Designing a nanobody against the cell-shape protein CcmA

The target was CcmA from Spirochaetaceae, a protein involved in determining cell shape, and the sequence used may represent just one domain. All structures and binding effects described here were computed, and none was measured.

Target sequence: MSDLRVRNIDEDEIDTVLGEDVEFQGDISFDNLVLIKGQVNGQLHSTSDVFISPTARVHAELDAQVISVKGSVQGDIRALRRLELFSTSSISGSIQTPDMIMQSGARFNGSCRMDVDSDMDIRSKGE

Starting nanobody: QVQLVESGGGLVQPGRSLRLSCAASGYLSGRYYAAWYRQAPGKQRELVASINSFGDTNYADSVKGRFTISRDNGKNTVYLQMNSLKPEDTAVYYCNVNYGVYWGQGTQVTVSS

Modelled complex:
């Protein structure tokens, strides 16, 4: 049985795709579904979902509703609804999320808190 | 691009205090991961203290109870308060932001009589 909480992405359904050869440095925000295939260094915020492909190398704070990880992330991850760690994922850092799915083979080194309180307001754009 | 400038280092006697500052210029939104590392001559750079974007702090065992990391939300500045300084705290101290993405040039701290 497949896990109904784990969603396979269809790239045709993704509003924004940062391709494999993209290297972004800075703070970026979206109001839509985002697929990251390249490198992101800095901060990435979305009011919707973020998908991290196997080719992605992310050194960033991530803030979104659902965050699905198949690639590499070094950073603080705030997934307001759910964090999905696929078998190819590698995470180092800190996680806050009320719900987490972790497939066999996923690697995580760090800390995780699964409470849902007012401290999860970090999604705002900075100054 | 973010540039980091450390300040507050110097020569002090054992038992005294120093406060290091790390000022970030450029654009950083919201709260961010920040850390202080140090490197003594002939040694590898080691983590001293960190504060993540959620506000959780972590300290090396050798500095727990003596050092405090903090972040000023309004000034894009990270601090390291170093109390009860010992000769083994002598090192170049480096500010790091965003899990190794941004580094400062370092500030020297020397603790000797």
């Amino acid at each position: 049985m497949s896990d109904l909480r784990v969603r396979n992405i269809d790239e045709d359904e993704i509003d924004t795709v940062l391709g494999e050869d993209v290297e972004f440095q800075g703070d970026i925000s979206f109001d839509n579904l985002v697929l990251i295939k390249g490198q992101v260094n800095g901060q990435l915020h979305s009011t919707s979902d973020v998908f991290i492909s196997p080719t992605a190398r992310v050194h960033a704070e991530l803030d979104a509703q659902v965050i699905s990880v198949k690639g590499s992330v070094q950073g603080d991850i705030r997934a307001l609804r759910r964090l999905e760690l696929f078998s190819t994922s590698s995470i180092s850092g800190s996680i806050q999320t009320p719900d987490m799915i972790m497939q066999s083979g996923a690697r995580f080194n760090g800390s995780c808190r699964m409470d849902v309180d007012s401290d999860m307001d970090i999604r705002s754009k900075g100054e | 691009q973010v540039q980091l400038v450390e300040s507050g280092g110097g020569l002090v006697q054992p038992g005294r205090s120093l406060r290091l500052s790390c000022a970030a210029s450029g654009y950083l939104s919201g709260r961010y991961y920040a850390a202080w590392y140090r490197q003594a001559p002939g040694k590898q750079r080691e983590l001293v203290a960190s504060i993540n974007s959620f506000g959780d702090t972590n300290y090396a065992d050798s500095v727990k109870g003596r050092f405090t990391i903090s972040r000023d939300n309004g000034k894009n500045t990270v601090y390291l308060q170093m109390n009860s300084l010992k000769p083994e705290d002598t090192a170049v101290y480096y500010c790091n932001v965003n899990y190794g993405v941004y580094w400062g040039q370092g500030t020297q701290v020397t603790v000797s009589s």

Residues are numbered sequentially along each chain, without an antibody numbering scheme. The starting design set all three of its binding loops against a surface made mostly of strands. In CDR1, Tyr27 and Ser29 hydrogen-bonded to target Asp27, and Ser29 also to Gln43. In CDR2, Asn52 and Ser53 hydrogen-bonded to target Ser94 and Asp76 respectively, Phe54 lay across Asp76, Arg78, Ser94, Ile95 and Gln96, and Asp56 formed a salt bridge with Arg113. In CDR3, Asn98 bonded to the target backbone at Gly42 and His59, Tyr99 rested around Gly75 and Asp76, Val101 met Asn41 and His59, and Tyr102 met Gln25.

Each mutant was made from the best design so far, the incumbent, and compared with it.

1. G30L/S53T scored level with the starting design, which remained the incumbent. In CDR2, Thr53 kept serine's hydrogen bonds to target Asp76 and added one to Glu61, as its retained hydroxyl allowed. Leu30 in CDR1 found no lasting partner. Binder Tyr32 gained packing on target Gln43 and Glu61 while Tyr27 and Ser29 lost contacts, so gains and losses may have cancelled.

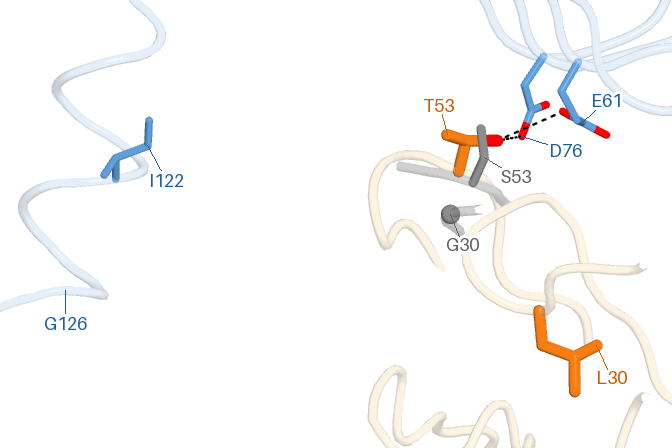
G30L/S53T near target Glu61 and Asp76, with old side chains in gray, new ones in orange and target residues in blue. In every panel, a dashed line is a polar contact in that particular model; the text follows the consensus of the predictions, so the two can differ.

2. L28H/Y33V scored below the incumbent. These CDR1 positions had only grazed target Gln43 and Asp76, respectively, yet the mutant could not be placed reliably. Such faint contacts do not explain the loss.

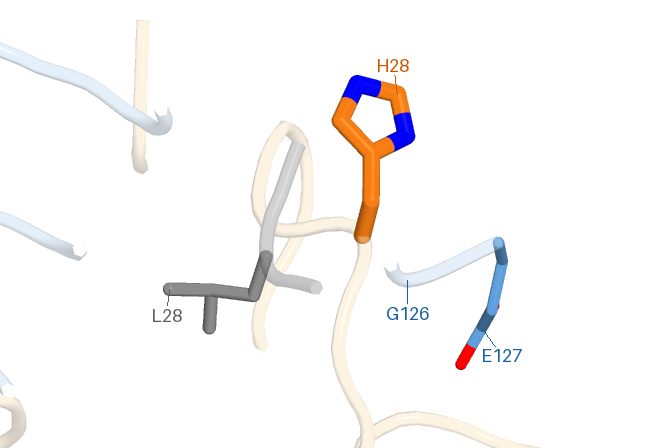
L28H near target Gly126 and Glu127, with the mutant laid onto the earlier pose.

3. F54L was predicted to bind worse. The phenylalanine ring had spanned the target from Asp76 and Arg78 to Ser94, Ile95 and Gln96, and with leucine there was no dependable pose. Leucine is also hydrophobic, so the broad, flat shape of the ring probably mattered on these strands.

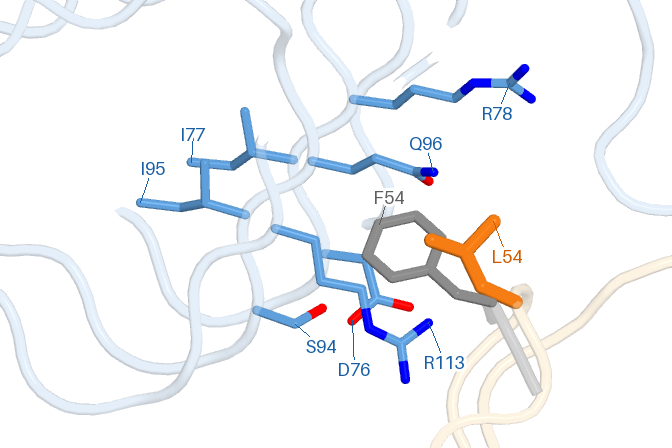
F54L beside target Asp76, Arg78, Ser94, Ile95 and Gln96.

4. Y32L/F54M also fell below the incumbent, and its placement was uncertain. Binder Tyr32 had only brushed target Gln43, whereas Phe54 had packed extensively. Flexible methionine may be a poor stand-in for a rigid ring, although the two substitutions were not separated.

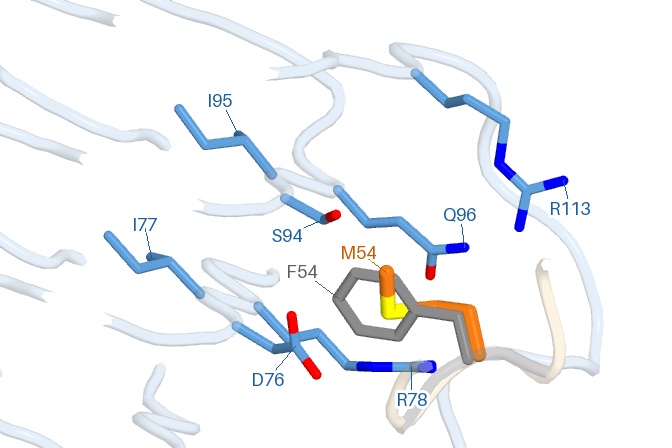
F54M beside target Asp76, Arg78 and Ser94, with the mutant laid onto the earlier pose.

5. For F54S/D56I, predicted binding was worse. The pair removed both the CDR2 ring and the carboxylate that had paired with target Arg113, and no convincing pose emerged. Small, polar serine seems unlikely to cover the ring's patch, but either substitution could have contributed.

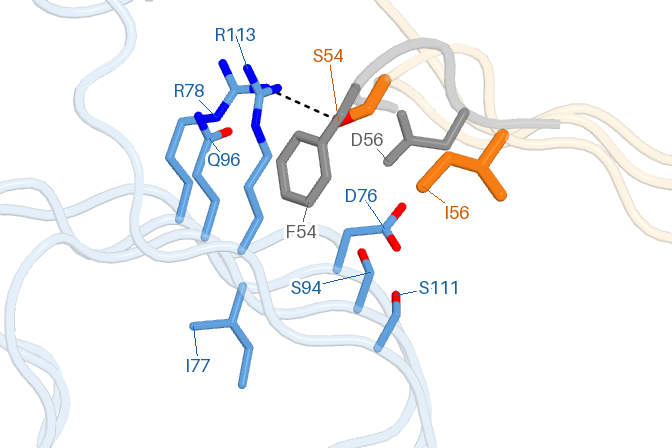
F54S/D56I near target Arg78, Ser94, Gln96 and Arg113.

6. R31K/N52S scored below the incumbent and yielded no trustworthy pose. Arg31 in CDR1 had lightly touched target Gln43 and Glu61, and lysine preserved its charge. Asn52 in CDR2 had hydrogen-bonded to target Ser94, which the shorter serine might have failed to reach.

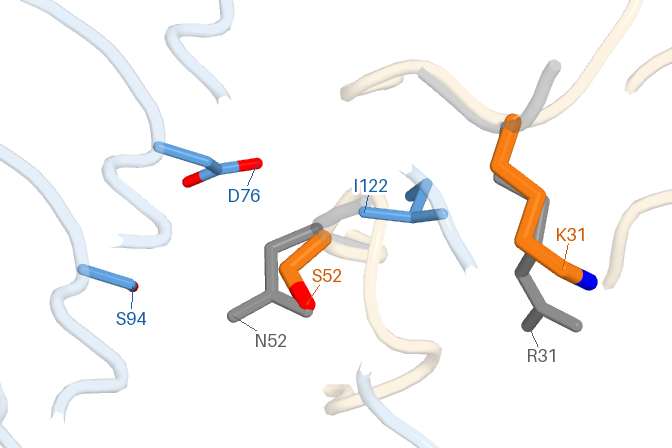
R31K/N52S near target Asp76 and Ser94, with the mutant laid onto the earlier pose.

7. Y27H/Y33H was predicted to bind better and became the incumbent. In CDR1, His27 gave up the tyrosine's hydrogen bond and packing with target Asp27, while His33, like its predecessor, only skimmed Asp76. Binder Asn98 also stopped packing on target Gly42. The contacts do not account for the gain, but they suggest that Tyr27 was dispensable.

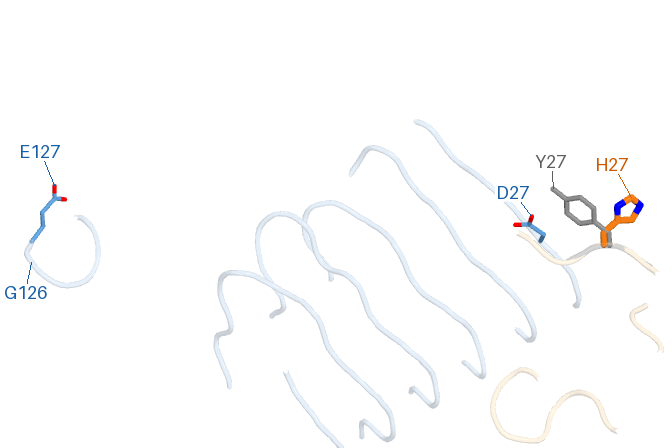
Y27H near target Asp27, Gly126 and Glu127.

8. N98R scored far above the incumbent and replaced it. In CDR3, asparagine had hydrogen-bonded to the target backbone at Gly42 and His59. Arginine instead formed salt bridges with target Asp27 and Glu61 and a hydrogen bond with Gln43, packing against these residues and Gly42. Its long, positively charged side chain appears well suited to bridging the acidic groups.

The pose shifted too. Binder His33 now packed on target Glu61, Asn52 on Asp76 and Tyr99 on His59, while Ser29 and Arg31 lost backbone hydrogen bonds to Gln43 and Tyr99 left Gln74. The gain belonged to this one substitution, though some of it may have come through the new seating.

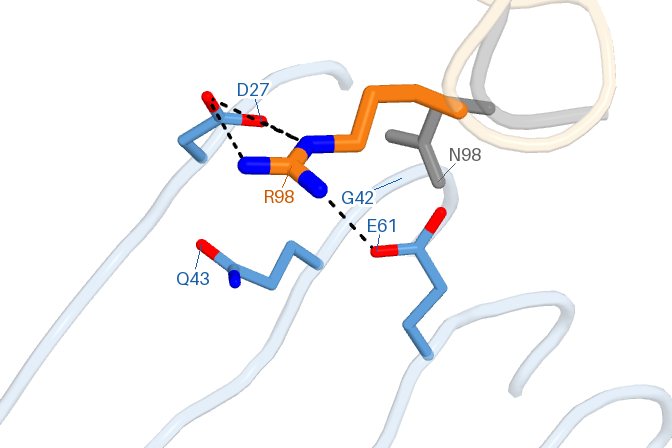
N98R among target Asp27, Gly42, Gln43 and Glu61, with the old binder laid onto the new pose.

9. F54A was predicted to bind far worse than the new incumbent. Alanine abandoned the ring's broad packing and only just reached target Ser94 and Ser111. Binder Asn52 lost its hydrogen bond to Ser94 and His33 its packing on Glu61, despite a new bond from Asp56 to target Ser111. The ring therefore seemed to steady neighboring contacts as well as making its own.

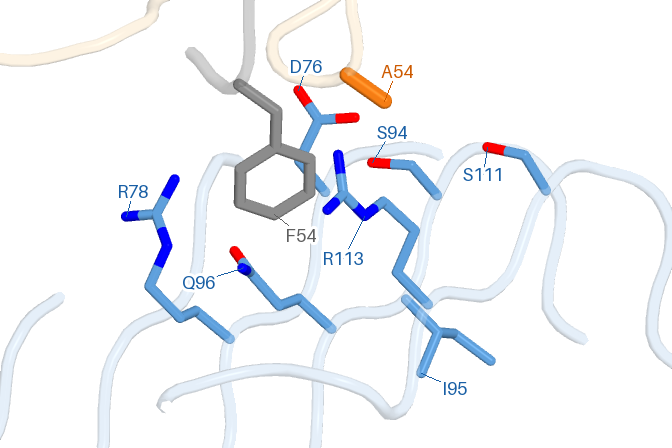
F54A beside target Asp76, Arg78, Ser94, Gln96 and Ser111.

10. S29T left the score essentially unchanged and was not kept. By now this CDR1 position had no persistent contact with the target, and threonine made none either, so its extra methyl group presumably had little to affect.

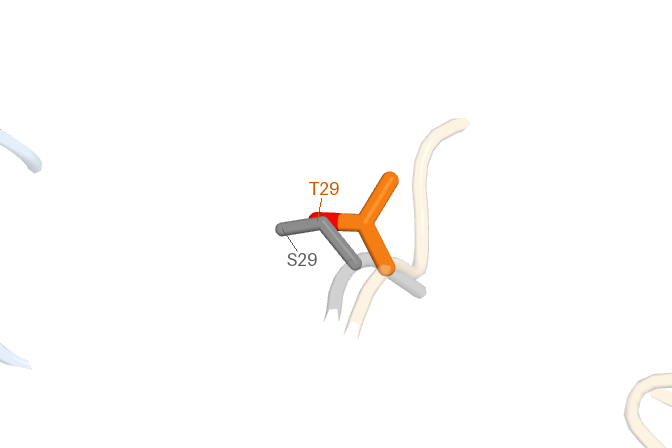
S29T, with no target residue close enough to be drawn.

11. With Y99N, the score dropped far below the incumbent's. This CDR3 tyrosine had covered target His59, Ala60, Glu61, Gly75 and Asp76 and hydrogen-bonded to Asp76. Asparagine made only glancing contact with His59 and Glu61, and binder His33 and Val101 lost packing on Glu61 and Gln25, respectively. A short amide apparently could not replace a ring lying on the shallow surface around alanine and glycine.

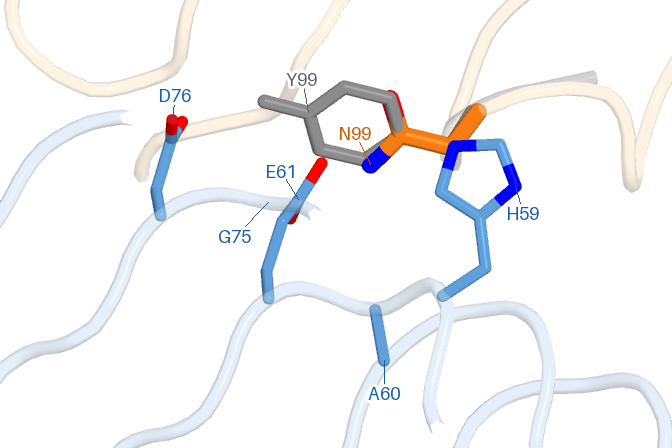
Y99N beside target His59, Ala60, Glu61, Gly75 and Asp76.

12. Y99F/V101A was predicted to bind far worse. Phe99 covered the same target residues as tyrosine but, lacking the hydroxyl, lost the hydrogen bond to Asp76. Further along CDR3, Ala101 reduced valine's packing on target Gln25 and Asn41 to light touches. Keeping the ring was not enough, though the cost could not be divided between the lost hydroxyl and the lost bulk.

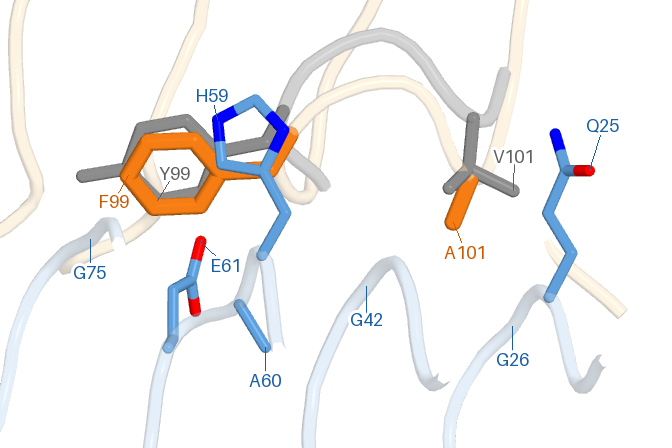
Y99F/V101A near target Gln25, Gly42, His59, Glu61 and Gly75.

13. L28S/F54L scored far below the incumbent. Binder position 28 had no stable contact before or after. Leu54 still packed on target Ser94 and Gln96 but traded Asp76, Arg78 and Ile95 for Ser111 and Arg113. Binder His33 lost its packing on Glu61, while Tyr102 gained some on target Asp27. Since F54L alone had already scored lower, losing the ring was the likelier cause.

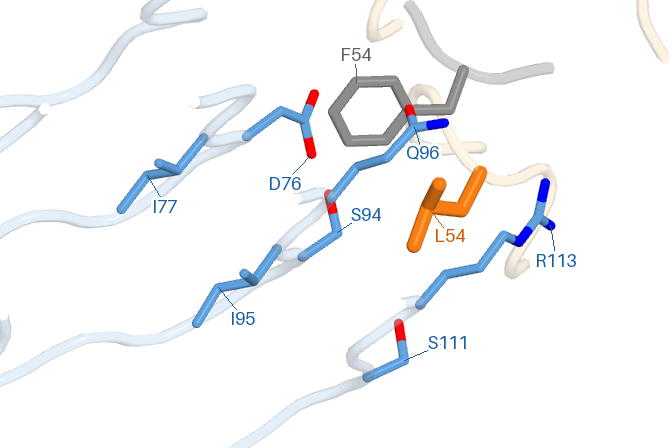
F54L beside target Asp76, Ser94, Gln96, Ser111 and Arg113.

14. Predicted binding was far worse for Y32E/S53V, which had no reliable pose. Binder Ser53 had packed on target Glu61 and hydrogen-bonded to Asp76. Valine resembles the threonine tolerated earlier but lacks its hydroxyl. Glu32, meanwhile, put a negative charge where tyrosine had brushed Glu61. Either a lost bond or charge repulsion could explain the result.

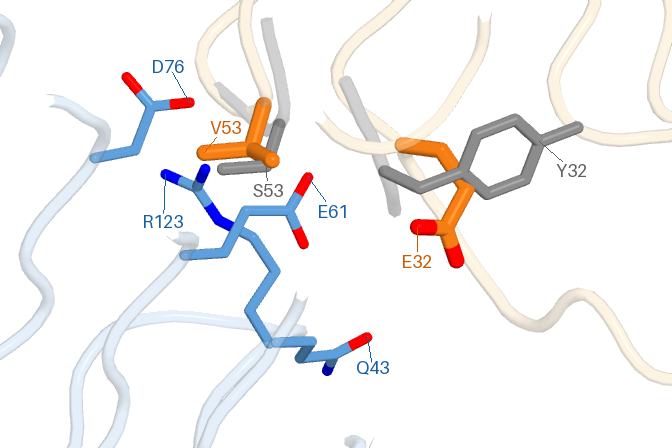
Y32E/S53V near target Gln43, Glu61 and Asp76.

15. R31Y/F54D came in far below the incumbent and could not be positioned with confidence. Tyr31 removed a positive charge from the vicinity of target Glu61. Asp54 replaced the ring with a small carboxylate on a patch containing both Arg78 and Asp76. Any attraction to the arginine seemingly failed to compensate, although the substitutions' separate effects were unknown.

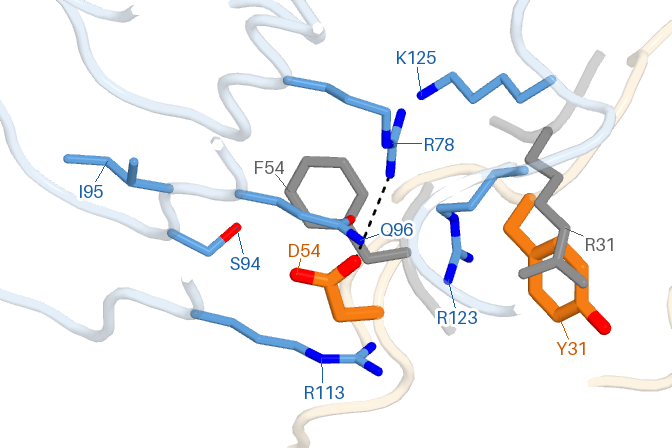
R31Y/F54D near target Arg78, Ser94, Ile95 and Gln96.

16. N52H/Y102L was predicted to bind far worse, and its pose was unresolved. Binder Asn52 had packed on target Asp76 and hydrogen-bonded to Ser94, whereas Tyr102 had only skirted Gly26 and Asp27. Histidine may have fitted the asparagine's place poorly, but a cost from Leu102 could not be excluded.

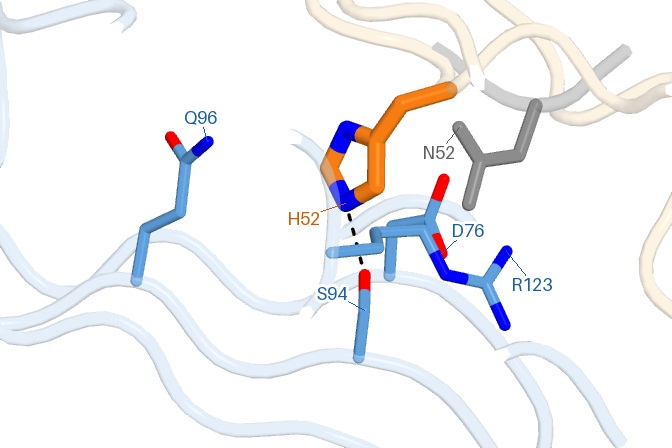
N52H near target Asp76, Ser94 and Gln96.

17. L28I/D56G scored above the incumbent and was kept. Ile28 in CDR1, like leucine, made no sustained contact, and Gly56 in CDR2 gave up the salt bridge to target Arg113. The contacts do not explain the improvement. Glycine may have eased the turn of the loop, but neither substitution was tested alone.

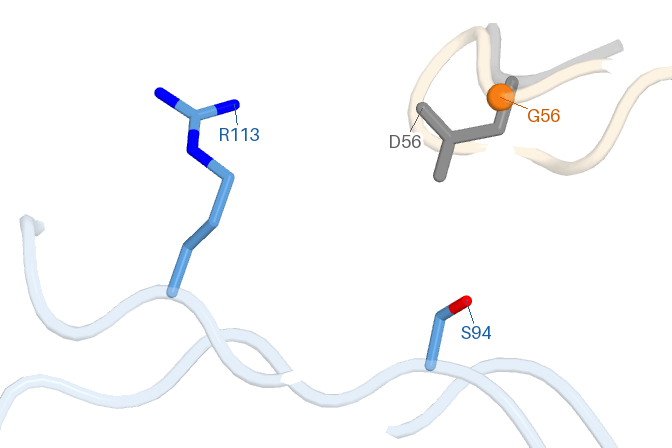
D56G near target Ser94 and Arg113.

The best design overall carried Y27H/L28I/Y33H/D56G/N98R. It was predicted to bind far better than the starting design, and its interface was modelled with confidence.

Final nanobody: QVQLVESGGGLVQPGRSLRLSCAASGHISGRYHAAWYRQAPGKQRELVASINSFGGTNYADSVKGRFTISRDNGKNTVYLQMNSLKPEDTAVYYCNVRYGVYWGQGTQVTVSS

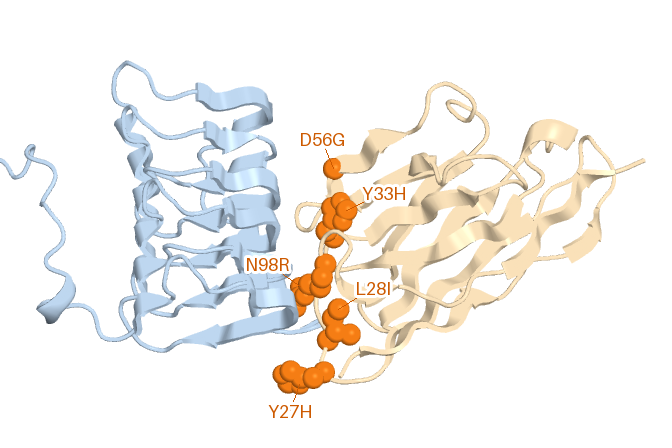
The final complex, with the target in pale blue, the binder in pale orange and side chains that differ from the start as orange spheres.

The predictions favored an interface carried mainly by CDR2 and CDR3, with the clearest evidence at binder positions 54, 98 and 99. They favored arginine at 98, long and positive enough to join target Asp27 and Glu61. At 54 they favored phenylalanine, lying across the strands from Asp76 and Arg78 to Ser94, Ile95 and Gln96. At 99 they favored tyrosine, with its ring over Ala60 and Gly75 and its hydroxyl available to Asp76.

The supporting binder positions were less certain, having been changed only in pairs. Here the models favored Asn52 against target Ser94, a small hydroxyl side chain at 53 against Asp76, His33 against Glu61, and valine's bulk at 101 against Gln25 and Asn41. Binder positions 27 to 30 accepted some changes, and the salt bridge from position 56 proved expendable. The predictions argued most clearly against replacing the ring at 54 or 99 with a smaller, non-aromatic side chain and, more tentatively, against removing hydrogen bonds to target Asp76 or placing negative charge near Glu61.